Client: How does a small helical binder cover exposed aromatic and aliphatic side chains when acidic groups and histidines lie all around them? That is the problem at this site on the endoribonuclease YbeY.

The target sequence is MPAAKLPSPHVHNHQRKHKLDTRWLKKVAKAALPECLSAAKSADAPLHQLEEIEISLISDEEIARVHGEFLEDPTPTDVITFHHGEILISTDTAESQGSENGNSVADETALYIIHGLMHLGGWDDHEAEEAAEMARIQEGIWKKALGKGS

The starting minibinder, 74 residues long, is MSASEEQRAQMRVNRRMFRLYRRLLREAGGEVTAELRAEIAERLREELFDDPDEFERANAAFARSADGKQDAKR

Structure prediction before any mutation:
């Protein structure tokens, strides 16, 4: 794929509880981007228009503040995605959900990055059938980006 | 300027506004009050815009871009 058409992902660590390798997470995002772009629902999706994507690793407390301010629900959540290319991820949620799913915090955080990229690609998990298709596609992309599909 | 170029320009503006907003929220550290929101709006206007009408248009567009949300796959 032409490099000039891929958005540049940037990973910012704003939490201190979990030791996460932001350079590795950036590599995962870069590896996933071509497939997320190919899976995009339309050429008009934000993922096709963005020059940069900012990925912030934050706590449950911080994501709850953002969730309350912008989406009127002040409870923690796993991922918040903004159409202008911001993906906010709670590493506290990644820890608890990862434990339940048998994934490390790092691998679960990587899944949340790809989930945000899918949303920027126009996918919506509000409806059950679309959510199931989105989940299958993102899991395949996630496993490949982690280097487990070869 | 094409529609795609206009969309990208608006996304760049929204990104600058969002990053400053987030920084100011973190610096405040506490409950988000009406006074804090007003202070943040004034800082956005002062730091990013010379023209009040441009700020009002950008701020409205920024608010619309902030309605993204989603849960991760289980």
């Amino acid at each position: 794929m032409p490099a000039a058409k891929l958005p540049s992902p940037h990973v910012h660590n704003h939490q201190r509880k979990h030791k996460l390798d932001t350079r590795w997470l950036k590599k995962v995002a870069k590896a996933a981007l071509p497939e997320c772009l190919s899976a995009a629902k339309s050429a008009d999706a934000p993922l096709h228009q963005l020059e940069e994507i900012e990925i912030s690793l934050i706590s449950d407390e911080e994501i709850a503040r953002v969730h309350g301010e912008f989406l009127e629900d002040p409870t923690p959540t796993d991922v918040i995605t903004f159409h202008h290319g911001e993906i906010l991820i709670s590493t506290d949620t990644a820890e608890s959900q990862g434990s339940e799913n048998g994934n490390s915090v790092a691998d679960e955080t990587a899944l949340y990055i790809i989930h945000g990229l899918m949303h920027l690609g126009g996918w919506d998990d509000h409806e059950a059938e679309e959510a199931a298709e989105m989940a299958r596609i993102q899991e395949g992309i996630w496993k490949k980006a982690l280097g487990k599909g070869s | 300027m094409s529609a795609s170029e206009e969309q990208r320009a608006q996304m760049r503006v929204n990104r600058r506004m969002f990053r400053l907003y987030r920084r100011l929220l973190r610096e405040a550290g506490g409950e988000v009050t009406a006074e804090l929101r007003a202070e943040i709006a004034e800082r956005l206007r002062e730091e990013l815009f010379d023209d009040p009408d441009e700020f009002e248009r950008a701020n409205a567009a920024f608010a619309r871009s902030a309605d993204g949300k989603q849960d991760a796959k289980r």

Consultant: It has to bury nonpolar surface while leaving polar groups a partner or access to water. All the structures and effects I describe are computed, and no experiment confirms them.

Client: Call the best binder at any point the parent, and make every replacement on it. What does R15A+G30Q do to the starting design?

Consultant: Predicted affinity is about the same, so the parent stays. Binder A15, in the first helix, still rests against target H84, and loop position 30 only grazes target R65 either way. Binder A66 and K69 lose their contacts with target F70 and L71. The long arginine seems dispensable here.

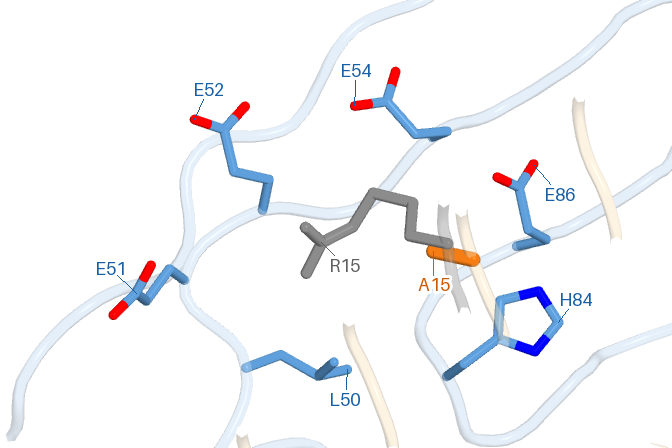
R15A is shown with the old side chain gray, the new one orange, and target residues including E52, E54 and H84 blue. Each close-up shows one of several predicted models, with close polar atoms joined by dashes; the text counts only contacts that most of the models share.

Client: What about R15H+R37N?

Consultant: That variant ranks worse and is dropped. In the parent, binder R15 lies against target H84, and R37, in the second helix, forms a salt bridge with target E69. The variant has no reliable modelled placement. Losing that charge pair may matter, but I cannot separate the two replacements.

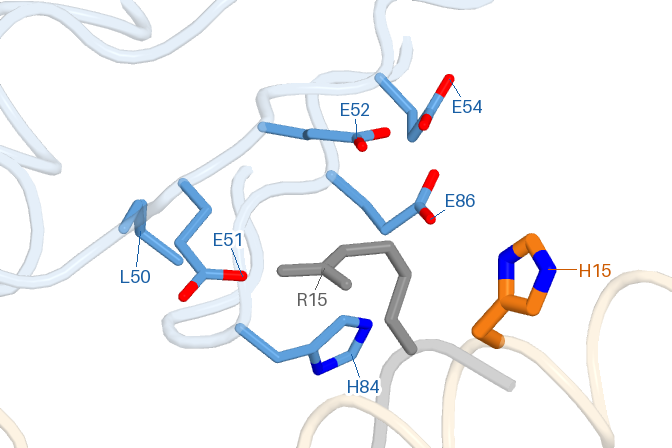
R15H is overlaid on the parent's pose near target E52, E54 and H84.

Client: How does A72H+K73A fare, in the binder's tail?

Consultant: It is expected to enhance affinity and becomes the parent. Binder H72 keeps a backbone hydrogen bond to target D78 but gives up alanine's contacts with target Y112 and H115. Position 73, previously only brushing the target, takes over that packing and makes backbone hydrogen bonds to target D78 and Q138. Binder D67 also gains a hydrogen bond to target H83, and binder G68 pairs its backbone with target T81. The benefit may come from the whole tail resettling.

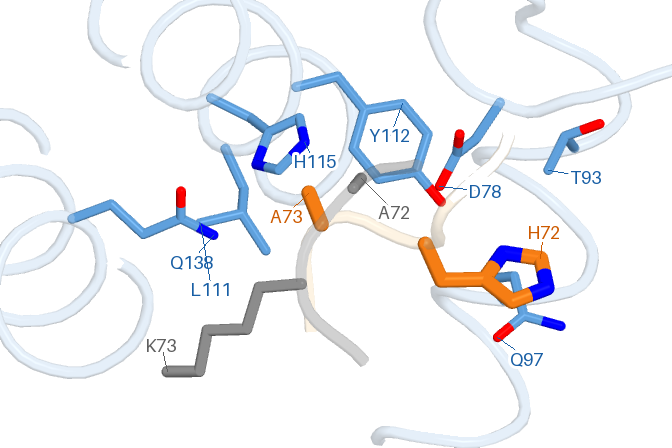
A72H+K73A is shown with target D78, Y112, H115 and Q138.

Client: And R12A+F18D?

Consultant: Predicted affinity is far lower, and the parent stands. Binder R12 normally pairs with target E51, while binder F18 nestles among target F70, F82, H84 and E86. The variant's pose is uncertain, but trading a ring for a carboxylate probably sacrifices nonpolar packing and puts negative charge beside that glutamate.

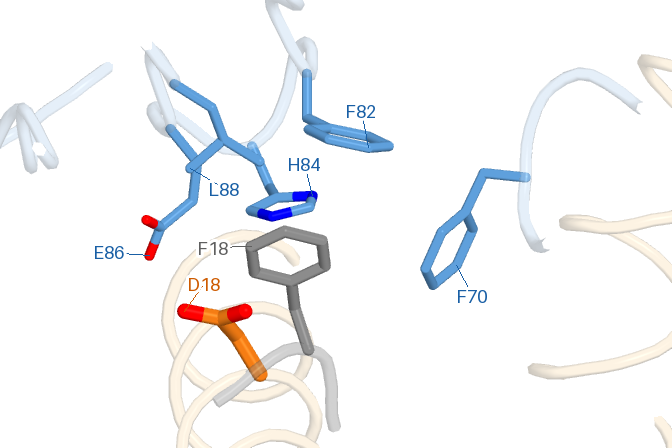
F18D is superimposed on the parent's pose among target F70, F82, H84 and E86.

Client: What happens with R8K+S65N?

Consultant: The pair is predicted to be tolerated, with no gain to carry forward. Binder K8 still touches target Q49 without arginine's hydrogen bond, and binder S4 picks one up there. Binder position 65 stays peripheral. The tail's bonds to target H83 and T81 disappear, while binder R22 gains a salt bridge with target E86, so gains and losses may cancel.

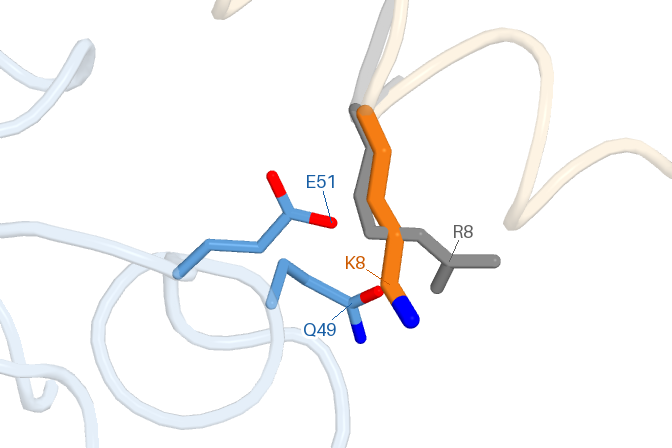
R8K is shown beside target Q49 and E51.

Client: Where does R12Q+D67E rank?

Consultant: About level with the parent, which is retained. Binder Q12 loses the salt bridge to target E51, suggesting that this pairing adds little. Binder E67 keeps aspartate's hydrogen bond and packing with target H83, so either acid appears to suit this arrangement of the loop.

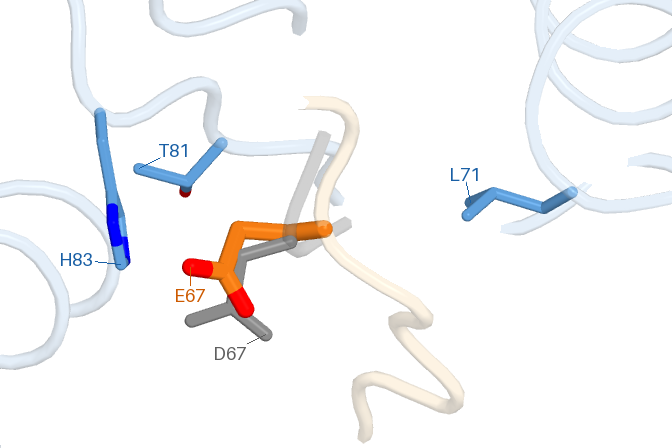
D67E is shown with target L71, T81 and H83.

Client: What is the prediction for F18D+D71N?

Consultant: It is expected to reduce affinity sharply and is set aside. Binder D71 sits near target D125, so a neutral amide could ease repulsion, but there is no trustworthy pose to check. Both variants containing F18D fall steeply, which points to losing the ring against target F70 and F82, though neither isolates it.

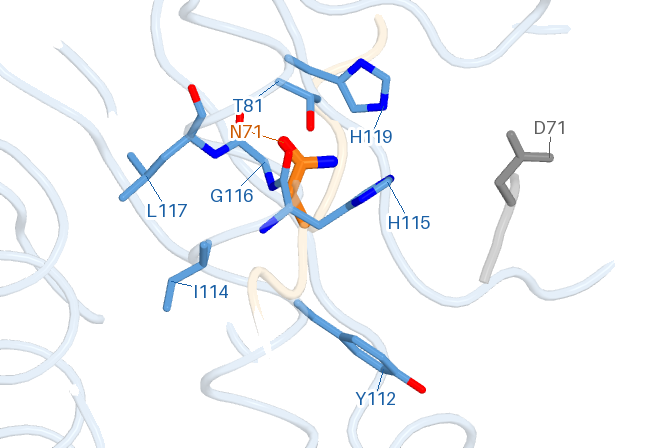
D71N is laid onto the parent's pose near target Y112, H115 and H119.

Client: How about N14H+R37F?

Consultant: Predicted affinity decreases, so neither is kept. In the parent, binder N14 contacts target H84 and binder R37 pairs with target E69. The new contacts are unresolved, but phenylalanine cannot form a salt bridge. As with R37N, the missing arginine is a suspect, and the accompanying replacement could also be responsible.

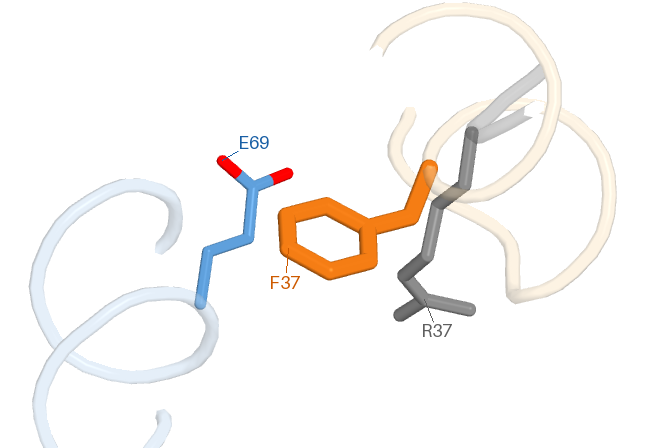
R37F is shown next to target E69.

Client: What does R8H+R15E do?

Consultant: It is predicted to be damaging and is not adopted. Binder H8 preserves the hydrogen bond to target Q49. Binder E15 still touches target H84 but loses the salt bridges that arginine makes with target E52 and E54 in this parent. Binder M11 also loses contact with target P46 and Q49, and binder R12 with target E51. Since alanine is tolerated at 15 in the starting design, repulsion from this acidic patch is a plausible cause.

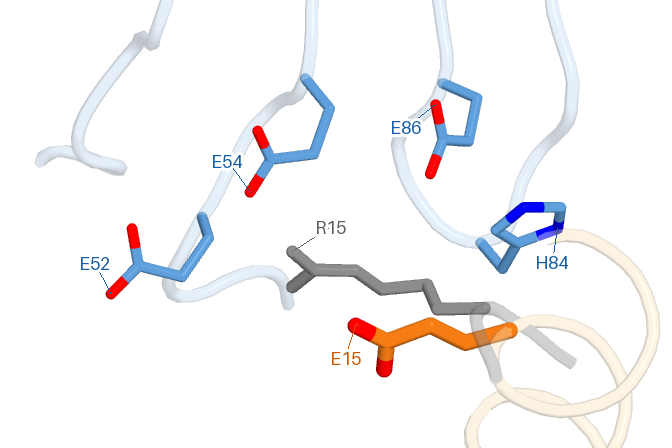
R15E is shown among target E52, E54, H84 and E86.

Client: And A66I+A73K?

Consultant: Predicted affinity increases, making this the parent. Binder I66, just beyond the third helix, keeps alanine's contacts with target F70 and F82 and also reaches target L71. The restored binder K73 has no stable partner. Elsewhere, binder F62 gains packing with target F82, binder R15 swaps its salt bridge to target E54 for a bond to the target H84 backbone, and binder Y21 loses its hydrogen bond to target E69. Fuller coverage of the nonpolar patch may outweigh the lost tail contacts, although the replacements are only assessed together.

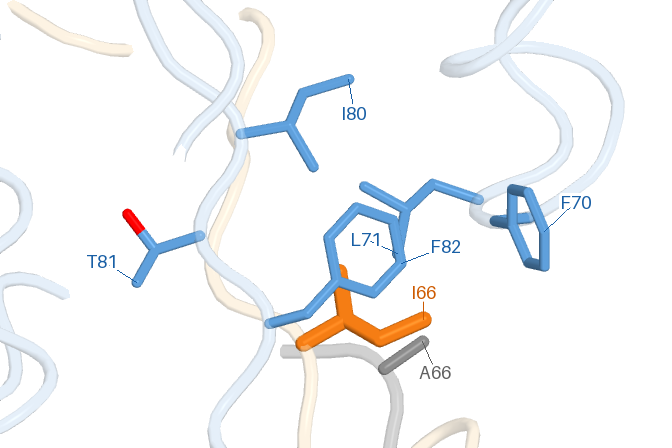
A66I is shown with target F70, L71 and F82.

Client: What about D67Q alone?

Consultant: It ranks worse, so aspartate stays. Binder Q67 retains the backbone pairing with target T81 and the contact with target H119, and it removes a negative charge near target D124. However, the hydrogen bond to target H83 goes, as does binder S65's contact with that histidine. I infer that engaging the histidine is worth more than relieving the repulsion.

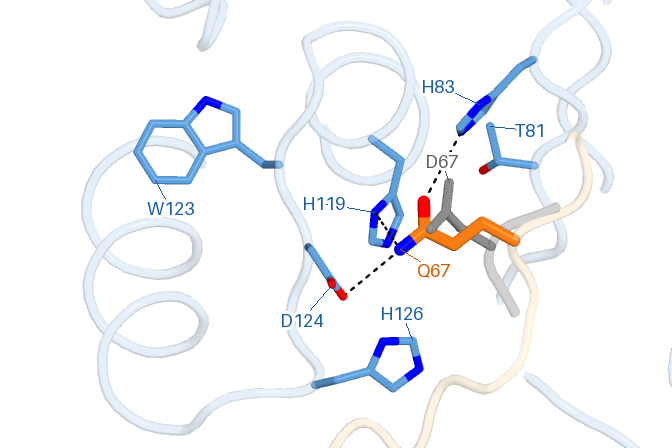
D67Q is shown near target T81, H83, H119 and D124.

Client: How does Q70K+H72A compare?

Consultant: This variant is predicted to be advantageous, and both replacements carry forward. Binder K70 settles against target T77, which glutamine only skims, while position 72, alanine again, loses its contact with target D78. Lysine may suit the acidic surroundings, but these small contact changes do not clearly explain the gain.

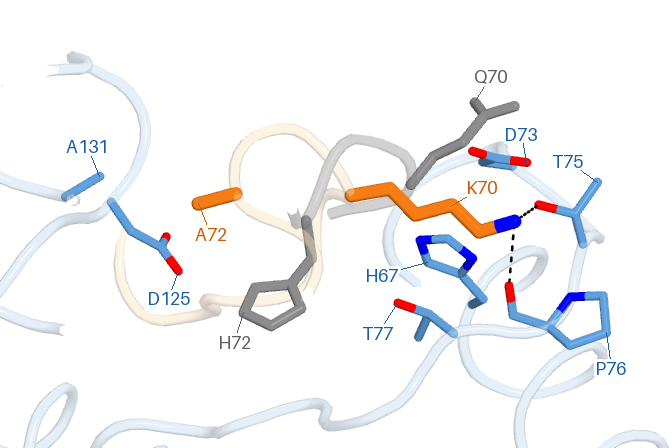
Q70K+H72A is shown with target D73, T77 and D125.

Client: What comes of I66V+D67Q?

Consultant: Predicted affinity is lower, leaving the parent in place. Binder V66 touches target F70, L71 and F82 just as isoleucine does. Binder Q67 gains a hydrogen bond to target D124 but again loses the one to target H83. Because D67Q ranks worse by itself, the decline need not involve valine.

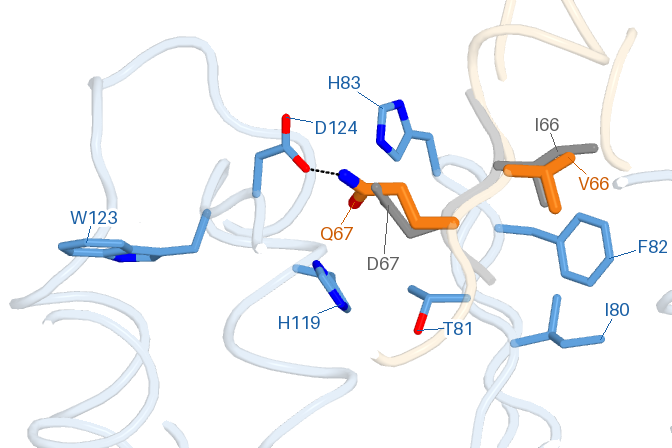
I66V+D67Q is shown beside target T81, F82, H83 and D124.

Client: And D67W+G68T?

Consultant: That pair is expected to reduce affinity and is discarded. Binder W67 keeps the backbone pairing and spreads across target H115, H119, D125 and H126. Where glycine makes little contact, binder T68 meets target L71 and bonds to the backbone of target V79. Yet the hydrogen bond to target H83 is missing again, and the added contacts apparently cannot make up for it.

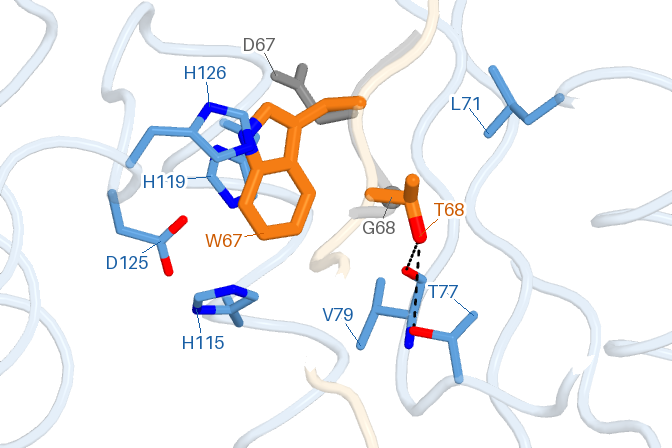
D67W+G68T is shown with target L71, V79, H115, H119 and H126.

Client: What does Y21A do?

Consultant: It ranks far better and becomes the parent. Binder Y21, in the first helix, lies against target E69 and F70, and alanine keeps only the F70 contact. Binder L25 and G30 now make backbone hydrogen bonds to target R65, and binder V32 meets target G68. The gain belongs to this single replacement, probably because removing the bulky ring lets the helix end and following loop close onto the target helix.

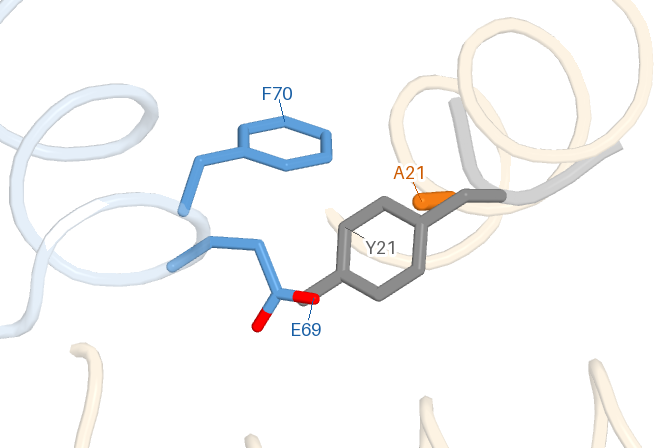
Y21A is shown against target E69 and F70.

Client: How does F18K+I66W fare?

Consultant: Predicted affinity decreases steeply, and the parent is unchanged. Binder F18 and I66 both cover target F70 and F82. The variant cannot be placed with confidence, so I can only infer that lysine brings charge into a nonpolar patch, that tryptophan crowds it, or both.

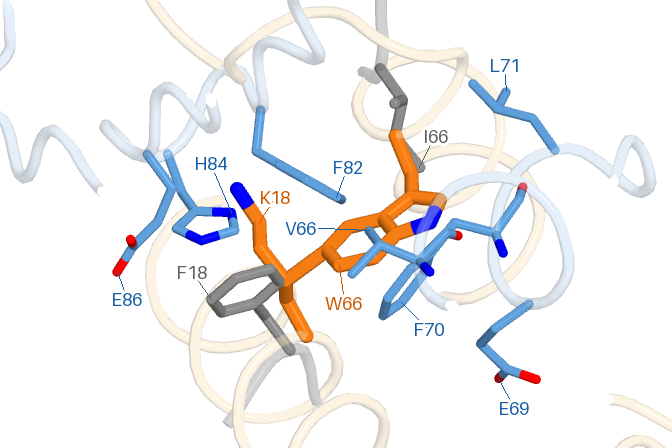
F18K+I66W is overlaid on the parent's pose near target F70, L71, F82 and H84.

Client: Which design ranks best overall?

Consultant: The one carrying Y21A+A66I+Q70K, with positions 72 and 73 back at their starting residues. Its predicted affinity is far higher than the starting design's, and its interface is modelled with confidence.

Its sequence is MSASEEQRAQMRVNRRMFRLARRLLREAGGEVTAELRAEIAERLREELFDDPDEFERANAAFARSIDGKKDAKR

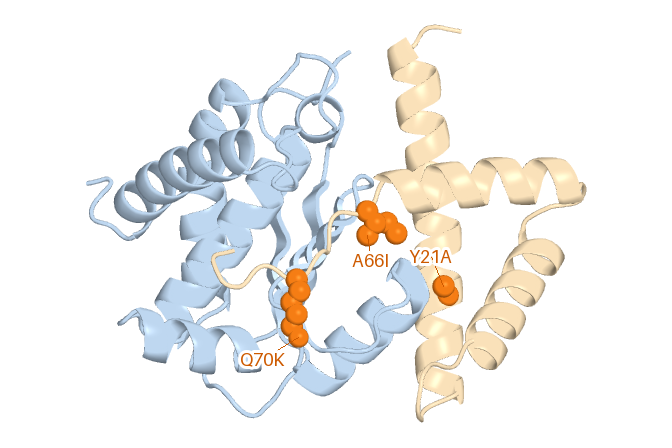
The whole complex shows the target in pale blue and the binder in pale orange, with the side chains of Y21A+A66I+Q70K as orange spheres.

Client: So what does this target want from a binder?

Consultant: The predictions favor nonpolar coverage of target F70, L71 and F82, supplied by binder F18 and F62 and a branched aliphatic residue at 66. They strongly prefer small alanine to tyrosine at binder 21, apparently so that the neighboring backbone can reach target R65. At binder 67, they favor an acid that hydrogen bonds to target H83.

Around that center, binder M11 lies against target P46 and L50, and binder R22 and R37 pair with target E62 and E72 in the best model. Binder positions 8 and 12 look more forgiving, while support for lysine at 70 comes only from a paired replacement.

On the binder, the predictions argue against charge at 18 and against glutamine or tryptophan at 67. More tentatively, they disfavor an acid at 15, losing arginine at 37, and a very large ring at 66.